# An antibody Fv against a DUF4101 domain-containing protein

The target was a DUF4101 domain-containing protein from Okeania, possibly a single domain of it.

Target sequence: MVPVNDAPRLIGFSNADSSILTSESAVKVVRDWLEIKGEVLGSPPNRQLLSEYTVGAYYDKTWGTIDWLIKNRAYYTYDKPSVELVGNFQLSGKLATIDVQVYEFTTLHYIAGGTYPEPSSGIYRFTLEFSNGKWKIAKTTRLD

Starting Fv, numbered sequentially along each chain: VH: EVQLQESGAELMKPGASVKISCKATGYTFPNYNIEWIKQRPGHSLEWIGEINVRISLTYYNEKVKGKVTFTADASSNTAYMQLSSLTSEDSAVYYCARNEGYIAYWGQGTTLTVSS VL: DIELTQSPATLSVTPGDSVSLSCRASQSVEFALHWYQQKSHESPRLLIKYARNLESGIPSRFSGSGSGTDFTLSINSVETEDFGVYFCQQDYNDPSTFGGGTKLDIK

Co-folded model of the target and the binder:
């Protein structure tokens, strides 16, 4: 019993449609991004990896964060994120939303010295968009 | 709520110095740079520079070299801009702002009038 | 310094008209271009960030487009509260710079 990841299930769609998403696989999209984010916002930053996981407003904002980090000679590191489903999964064509509880332990490092922990916890609505054969983070909204 | 409260209007003579304050509330002050923007009457906005409050790293527009000095006091959540050797060209409204790349939070502006 | 040239300098319209305001950069600023509205005796208000992202609380009749050197702010069906001066700003390179503004007047 070696399961292939379940395709998202919608009435009238086949399992072969790579744009189909379930609440479980949507949470995985979010978790995968949060686990790689330290490489994107680290030292050196990785804009190519950013484009593989993000689109739209979220891509633009994160690009600006990289610019800020470079200007201030700083970078982020992250401990293991925690992502838990809250609810409100919606899928419409190539767009989806899902509400998740996110815990992150973020640390800002200045290259000249100094480290500044910025732990966070919150409920977020993630907007996901299917683009170039992959579901990507398009927007986030803090709900609580 | 994020708020930036600037000190009140100033009437100064040429050659004097002035220090404009910007008190921040509603967020963790060292987490964001504070920038300063000048606007002369009928003119566009001009970026003066910014300060990384946490490490006191400053960036100045070359046009204001030797004119301005930025400082910040983390214990009072207050940033300062000092303008020296005032001339009539320094008469303007001065805004402090929280730097996020873009500027969503502006102070109310401090009007500086330099007259003989 | 990166120069931002806004056009037209003044735009006179009737409420209900749709308008487009131009901002052209002297060199590429990628997406690091933001739009502000300023009314008399007020601080500027952020409308659009990163060329095309509407700020929370700004009416959906405002939109932005462009990248690199050519940027447009669009207002669909202008309302009376929209009259004022509009500025673009780049924060791609120091010094950050602003355009000269476009004044939106009632006809």
């Amino acid at each position: 019993m070696v399961p292939v990841n379940d395709a998202p299930r919608l009435i009238g769609f086949s399992n072969a449609d790579s744009s189909i998403l379930t609440s479980e696989s949507a949470v995985k999209v979010v978790r995968d991004w949060l686990e790689i984010k330290g490489e994107v916002l680290g030292s050196p930053p990785n804009r190519q990896l950013l484009s593989e996981y993000t689109v739209g407003a979220y891509y633009d904002k994160t690009w600006g964060t990289i610019d800020w980090l470079i200007k201030n000679r700083a970078y982020y590191t992250y401990d293991k994120p925690s992502v838990e489903l809250v609810g409100n999964f919606q899928l419409s064509g190539k767009l989806a939303t899902i509400d998740v509880q996110v815990y992150e332990f973020t640390t800002l490092h200045y290259i000249a010295g100094g480290t500044y922990p910025e732990p966070s916890s919150g409920i977020y609505r993630f907007t996901l968009e299917f683009s170039n054969g992959k579901w990507k983070i398009a927007k986030t909204t803090r709900l609580d | 709520e994020v708020q930036l409260q600037e000190s009140g209007a100033e009437l100064m003579k040429p050659g004097a110095s002035v220090k404009i304050s910007c008190k921040a509330t509603g967020y963790t002050f060292p987490n964001y740079n504070i920038e300063w923007i000048k606007q002369r009457p009928g003119h566009s906005l001009e970026w003066i520079g910014e300060i990384n409050v946490r490490i006191s790293l400053t960036y100045y527009n070359e046009k204001v070299k030797g004119k301005v000095t930025f400082t910040a006091d983390a214990s009072s959540n207050t940033a300062y801009m000092q303008l020296s050797s005032l001339t009539s060209e320094d008469s303007a409204v001065y805004y402090c702002a929280r730097n996020e790349g873009y500027i969503a939070y502006w102070g109310q502006g401090t009007t500086l009038t330099v007259s003989s | 310094d990166i120069e931002l040239t806004q056009s037209p300098a003044t735009l006179s319209v009737t409420p209900g008209d749709s308008v487009s305001l131009s901002c052209r950069a002297s060199q590429s600023v990628e997406f690091a271009l933001h739009w502000y509205q300023q009314k008399s005796h007020e601080s500027p208000r952020l409308l659009i960030k990163y060329a095309r992202n509407l700020e929370s609380g700004i009416p959906s009749r405002f939109s932005g487009s462009g990248s690199g050197t050519d940027f447009t702010l669009s207002i669909n069906s202008v309302e009376t509260e929209d009259f004022g001066v509009y500025f673009c700003q780049q924060d791609y390179n120091d010094p950050s710079t602003f355009g000269g503004g476009t004044k939106l007047d009632i006809k």

All structures and binding changes described here came from computer prediction, and none was measured at the bench.

## CDR-H2 and CDR-L2

The first variant had tryptophan in place of heavy Asn52, which hydrogen-bonded to target Asn72 and Tyr110. When this change was introduced into the starting design, the initial baseline, predicted binding weakened. The variant could not be placed reliably, perhaps because the indole was too large for this polar spot.

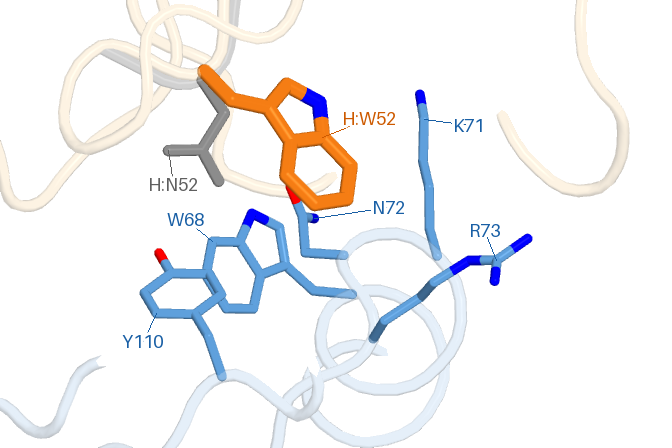
Tryptophan (orange) in place of heavy Asn52 (gray), overlaid on the earlier pose, with target residues including Asn72 and Tyr110 in blue. These views use one predicted model apiece and draw its polar contacts as dashes; some don't hold up in repeat predictions, and the text doesn't count them.

Next came tyrosine in place of heavy Arg54 and arginine in place of light Asn53. Arg54 lay against target Tyr110 and Tyr116 and paired with Glu118, while Asn53 touched target Ala57 and hydrogen-bonded to Asp60. Following these changes, the modelled complex showed impaired binding. Its arrangement was uncertain, and neither change could be blamed individually.

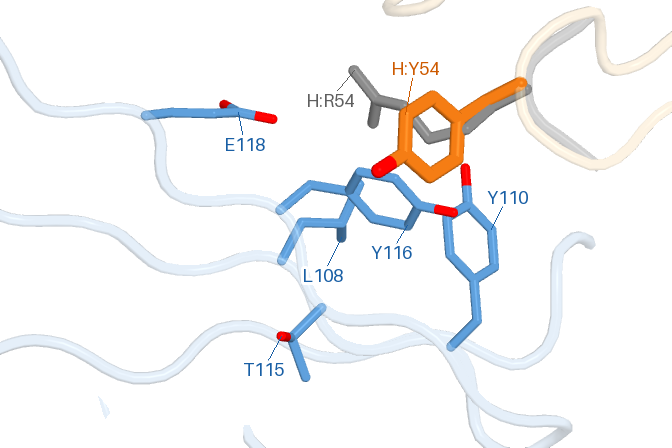
Tyrosine in place of heavy Arg54, overlaid on the earlier pose near target Tyr110, Tyr116 and Glu118.

Another variant put arginine in place of heavy Asn52, the partner of target Asn72 and Tyr110. Against the baseline, it was predicted to lose on binding. No dependable pose emerged. Arginine can donate hydrogen bonds, but its length and charge may have fitted poorly near target Lys71.

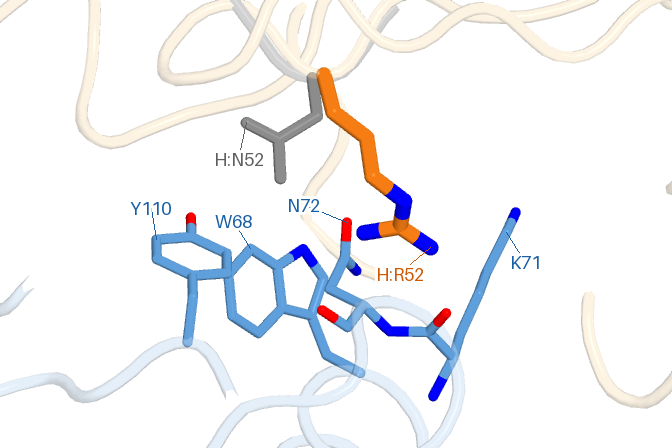
Arginine in place of heavy Asn52, overlaid on the earlier pose near target Lys71, Asn72 and Tyr110.

Proline in place of heavy Arg54, with its aromatic contacts and salt bridge, was paired with arginine in place of light Ala51, which had no consistent contact. The predicted outcome was an improvement, and this became the baseline. The pose shifted. Pro54 gave up the bridge to target Glu118 but still rested on Tyr110 and Tyr116. Light Arg51 formed a salt bridge with target Asp60, which lost its hydrogen bond from light Asn53. A stiffer loop, the new charge pair or both may have helped.

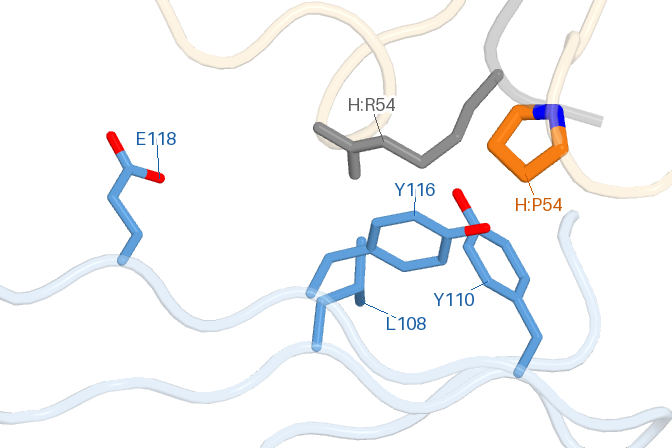
Proline in place of heavy Arg54, with target Tyr110, Tyr116 and Glu118.

## Loops facing the target's helices and strands

Threonine in place of heavy Pro30 came with tyrosine in place of light Phe31. Pro30 touched target Tyr116 and hydrogen-bonded through its backbone to Tyr110, while Phe31 lay against target Tyr59, Asp60 and Trp63. When both changes were introduced, predicted binding weakened greatly. With no trustworthy pose, a loosened loop and a badly accommodated hydroxyl both remained possible causes.

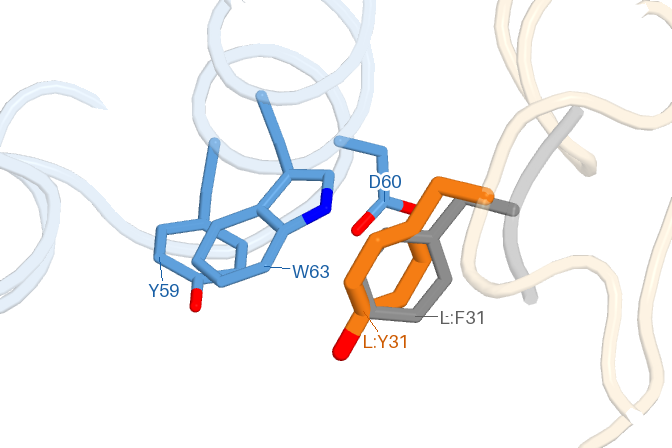
Tyrosine in place of light Phe31, with target Tyr59, Asp60 and Trp63.

The following variant had proline in place of heavy Leu57, which only grazed target Arg73. After this change, the modelled complex showed severely impaired binding. Pro57 made no consistent contact. The hydrogen bond from heavy Asn52 to target Asn72 disappeared, as did light Arg52's contact with target Ala57, and target Lys71 swapped heavy Glu50 for light Asp91. Proline may have distorted CDR-H2.

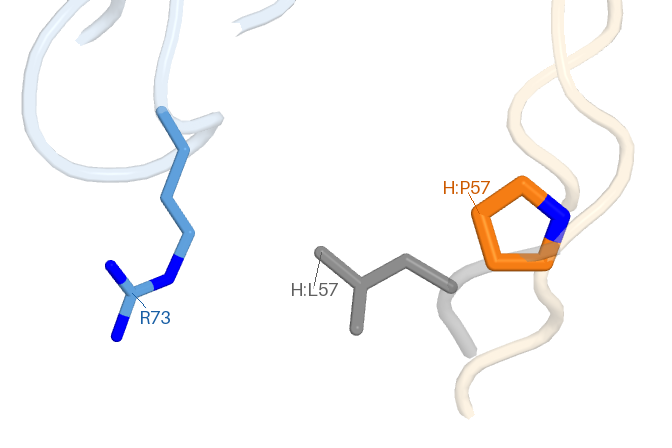
Proline in place of heavy Leu57, with target Arg73.

Serines went in place of heavy Asn33, which hydrogen-bonded to target Asn72, and heavy Tyr59, which lay along target Lys71 and bonded to its backbone. Against the baseline, the pair was predicted to lose heavily. The pose was unresolved, and the shorter side chains plausibly fell short of their partners.

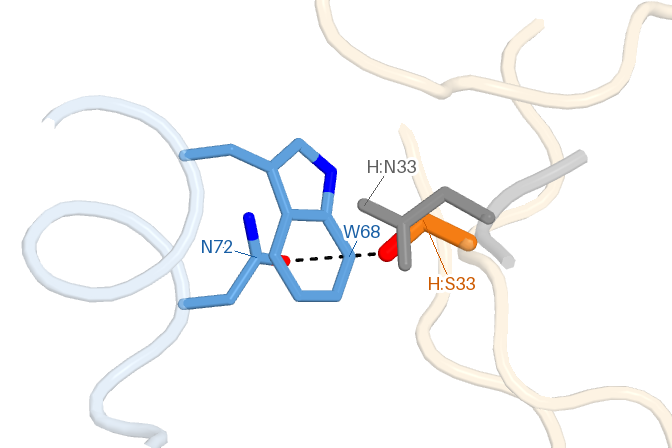
Serine in place of heavy Asn33, with target Trp68 and Asn72.

Glycine was then tried in place of light Tyr50, whose ring covered target Asp60, Lys61 and Gly64. The predicted outcome for engagement was a large loss. No convincing complex formed. Target Gly64 leaves a flat patch on the helix, and the ring probably filled that space.

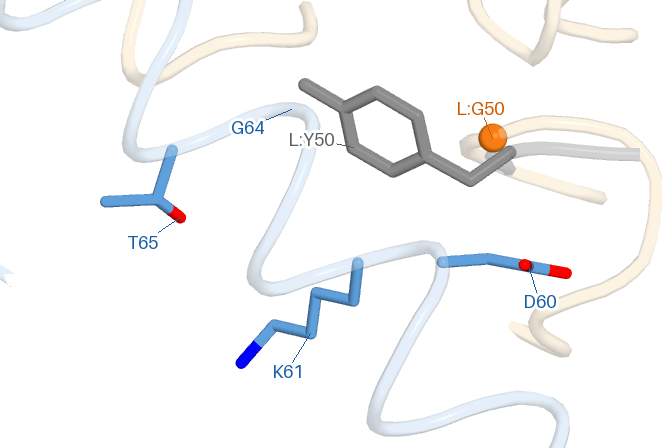
Glycine in place of light Tyr50, with target Asp60, Lys61 and Gly64.

Leucine in place of heavy Ile55, which touched target Tyr110, accompanied asparagine in place of light Asp94, which formed a salt bridge with target Lys71. When these were introduced, predicted binding was essentially unchanged, so the baseline stayed. Leucine kept the hydrophobic contact, and Asn94 hydrogen-bonded to Lys71. That lysine lost heavy Glu50 and Tyr59 but gained light Asp91, suggesting some freedom in its partners.

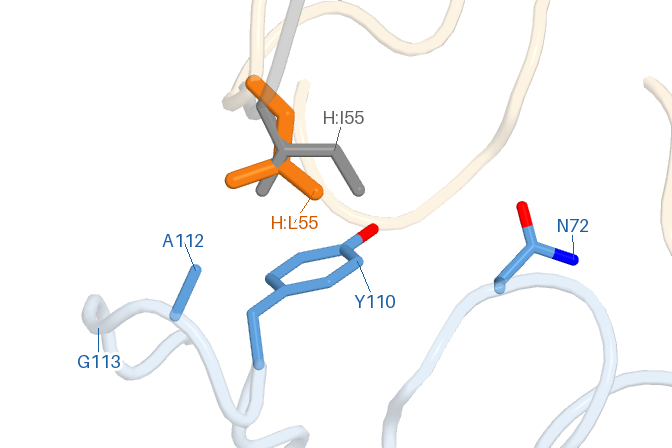
Leucine in place of heavy Ile55, with target Asn72, Tyr110 and Ala112.

Lysine went in place of light Arg52, which lay against target Gly56 and Ala57 and paired with Asp60. Following this change, the modelled complex showed sharply impaired binding. Its geometry was uncertain. Since the charge was preserved, arginine's flat guanidinium group and its several hydrogen-bond donors probably mattered.

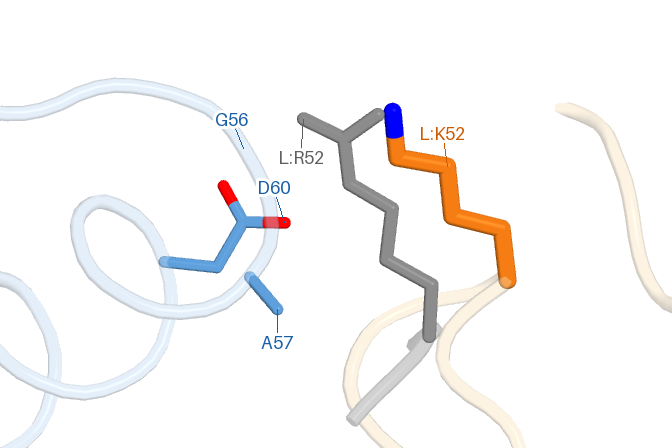
Lysine in place of light Arg52, with target Gly56, Ala57 and Asp60.

## The third loops and their heavy-chain neighbours

Aspartate in place of heavy Gly101, which brushed target Trp68, was combined with asparagine in place of light Asp94, a salt-bridge partner of target Lys71. Against the baseline, the pair was predicted to win, and both were carried forward. Asp101 paired with target Lys61, hydrogen-bonded to Thr65 and pressed against Thr65 and Trp68. Nearby, heavy Tyr102 reached target Lys61 and the backbone of heavy Glu100 bonded to target Trp68. Asn94 again hydrogen-bonded to Lys71, and heavy Tyr59 again let go. Asp101 seemed the likelier contributor, though it was never tested alone.

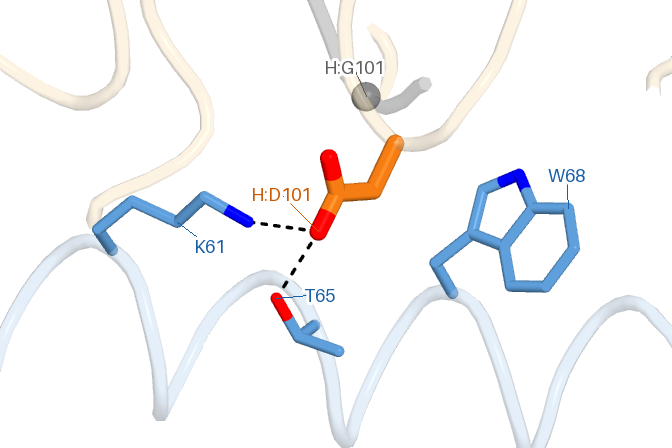
Aspartate in place of heavy Gly101, with target Lys61, Thr65 and Trp68.

Isoleucine in place of heavy Pro54, now touching only target Tyr116, came with aspartate in place of heavy Asn99, which skimmed target Trp68. The predicted outcome was a loss, and the baseline stood. Ile54 reached both target Tyr110 and Tyr116, and Asp99 hydrogen-bonded to Trp68, so the contacts did not explain the result.

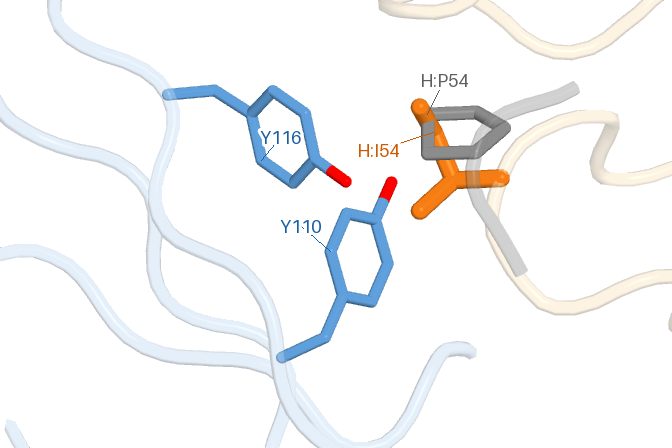
Isoleucine in place of heavy Pro54, with target Tyr110 and Tyr116.

Glycine in place of heavy Asn52 was paired with tyrosine in place of light Asp91. Asn52 now touched and hydrogen-bonded to target Tyr110, while the backbone of Asp91 bonded to target Lys71. When both were introduced, predicted binding weakened greatly. No reliable pose showed whether the missing amide or the added ring mattered more.

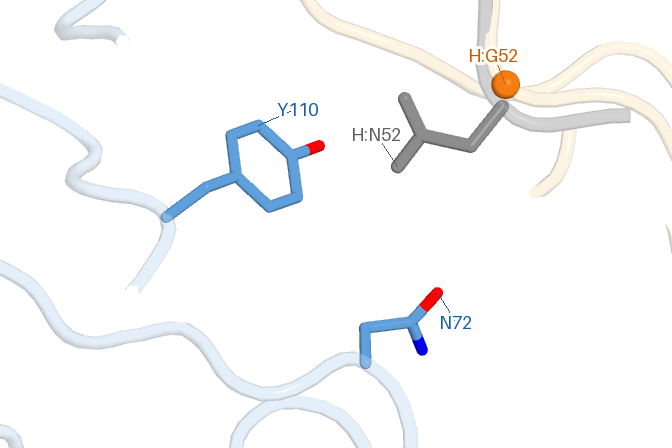
Glycine in place of heavy Asn52, overlaid on the earlier pose near target Asn72 and Tyr110.

A single change then put phenylalanine in place of light Asp91, with its backbone bond to target Lys71. Following it, the modelled complex showed impaired binding. Phe91 made only glancing contact with Lys71, and heavy Glu100 lost its bond to target Trp68. A bulky ring probably suited this spot less than a small acid, consistent with the tyrosine variant.

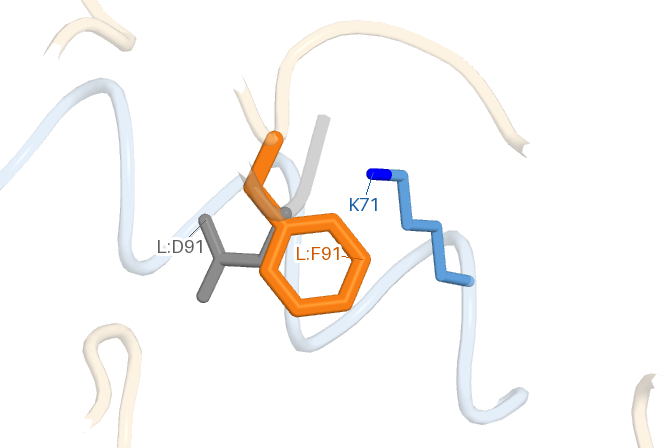
Phenylalanine in place of light Asp91, with target Lys71.

Serine in place of light Arg51, which paired with target Asp60, came with arginine in place of light Tyr92, which lightly touched target Asp67 and Lys71. Against the baseline, this was a predicted tie, and neither change was kept. Ser51 had no lasting contact, while Arg92 paired with Asp67 and heavy Asn99 bonded to target Trp68. One salt bridge may have offset the loss of another.

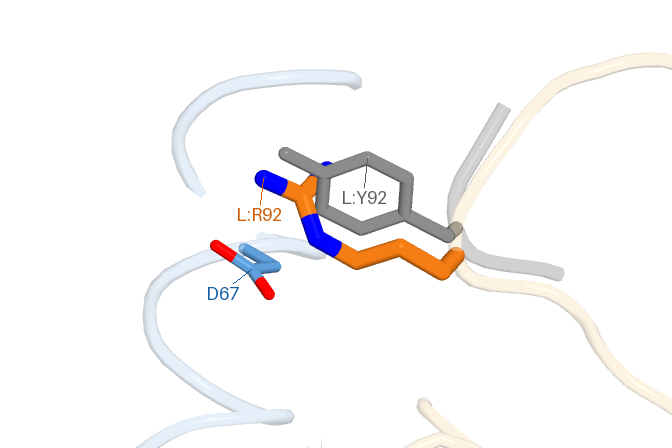
Arginine in place of light Tyr92, with target Asp67.

Arginine went in place of heavy Asn31, which rested on target Tyr116. The predicted outcome was a large improvement, making this the baseline. Arg31 lay along target Leu108, Tyr116 and Glu118, formed a salt bridge with Glu118 and hydrogen-bonded through its backbone to Tyr110. Heavy Thr28 also reached target Tyr116, and light Lys49 reached target Lys61. Arginine's long stem and charged tip appeared to match a hydrophobic strand surface bordered by an acid.

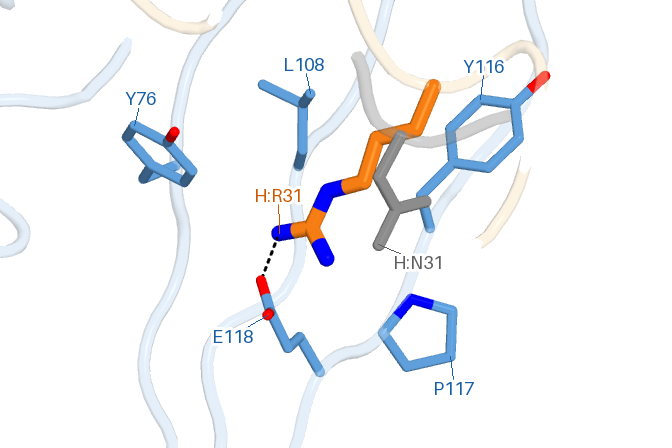
Arginine in place of heavy Asn31, with target Leu108, Tyr116 and Glu118.

## What the target favored

That variant was the best overall, with a confidently modelled interface and far better predicted binding than the start. It carried heavy Arg31, Pro54 and Asp101, and light Arg51 and Asn94.

Final Fv: VH: EVQLQESGAELMKPGASVKISCKATGYTFPRYNIEWIKQRPGHSLEWIGEINVPISLTYYNEKVKGKVTFTADASSNTAYMQLSSLTSEDSAVYYCARNEDYIAYWGQGTTLTVSS VL: DIELTQSPATLSVTPGDSVSLSCRASQSVEFALHWYQQKSHESPRLLIKYRRNLESGIPSRFSGSGSGTDFTLSINSVETEDFGVYFCQQDYNNPSTFGGGTKLDIK

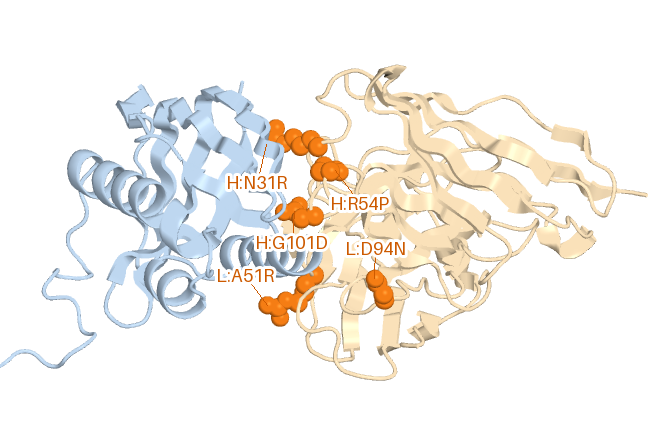
The final complex, with the target pale blue, the binder pale orange and side chains differing from the start as orange spheres.

On the target's strands, the predictions favored arginine at heavy 31, spanning target Leu108, Tyr116 and Glu118. Compact nonpolar residues at heavy 30, 54 and 55 covered target Tyr110 and Tyr116. Asparagines at heavy 33 and 52 supplied short polar partners for target Asn72.

Along the helices, they favored aromatic rings at light 31 and 50, arginine at light 52 beside target Asp60, and aspartate at heavy 101 facing target Lys61 and Thr65. Light Arg51 added another partner for Asp60 but seemed less essential. Target Lys71 accepted acidic or polar partners, finally heavy Glu50 and light Asn94.

The predictions argued against bulky residues at heavy 52 or light 91, proline at heavy 57, removal of the light Tyr50 ring, and even lysine in place of light Arg52. Extra contacts alone did not guarantee better predicted binding.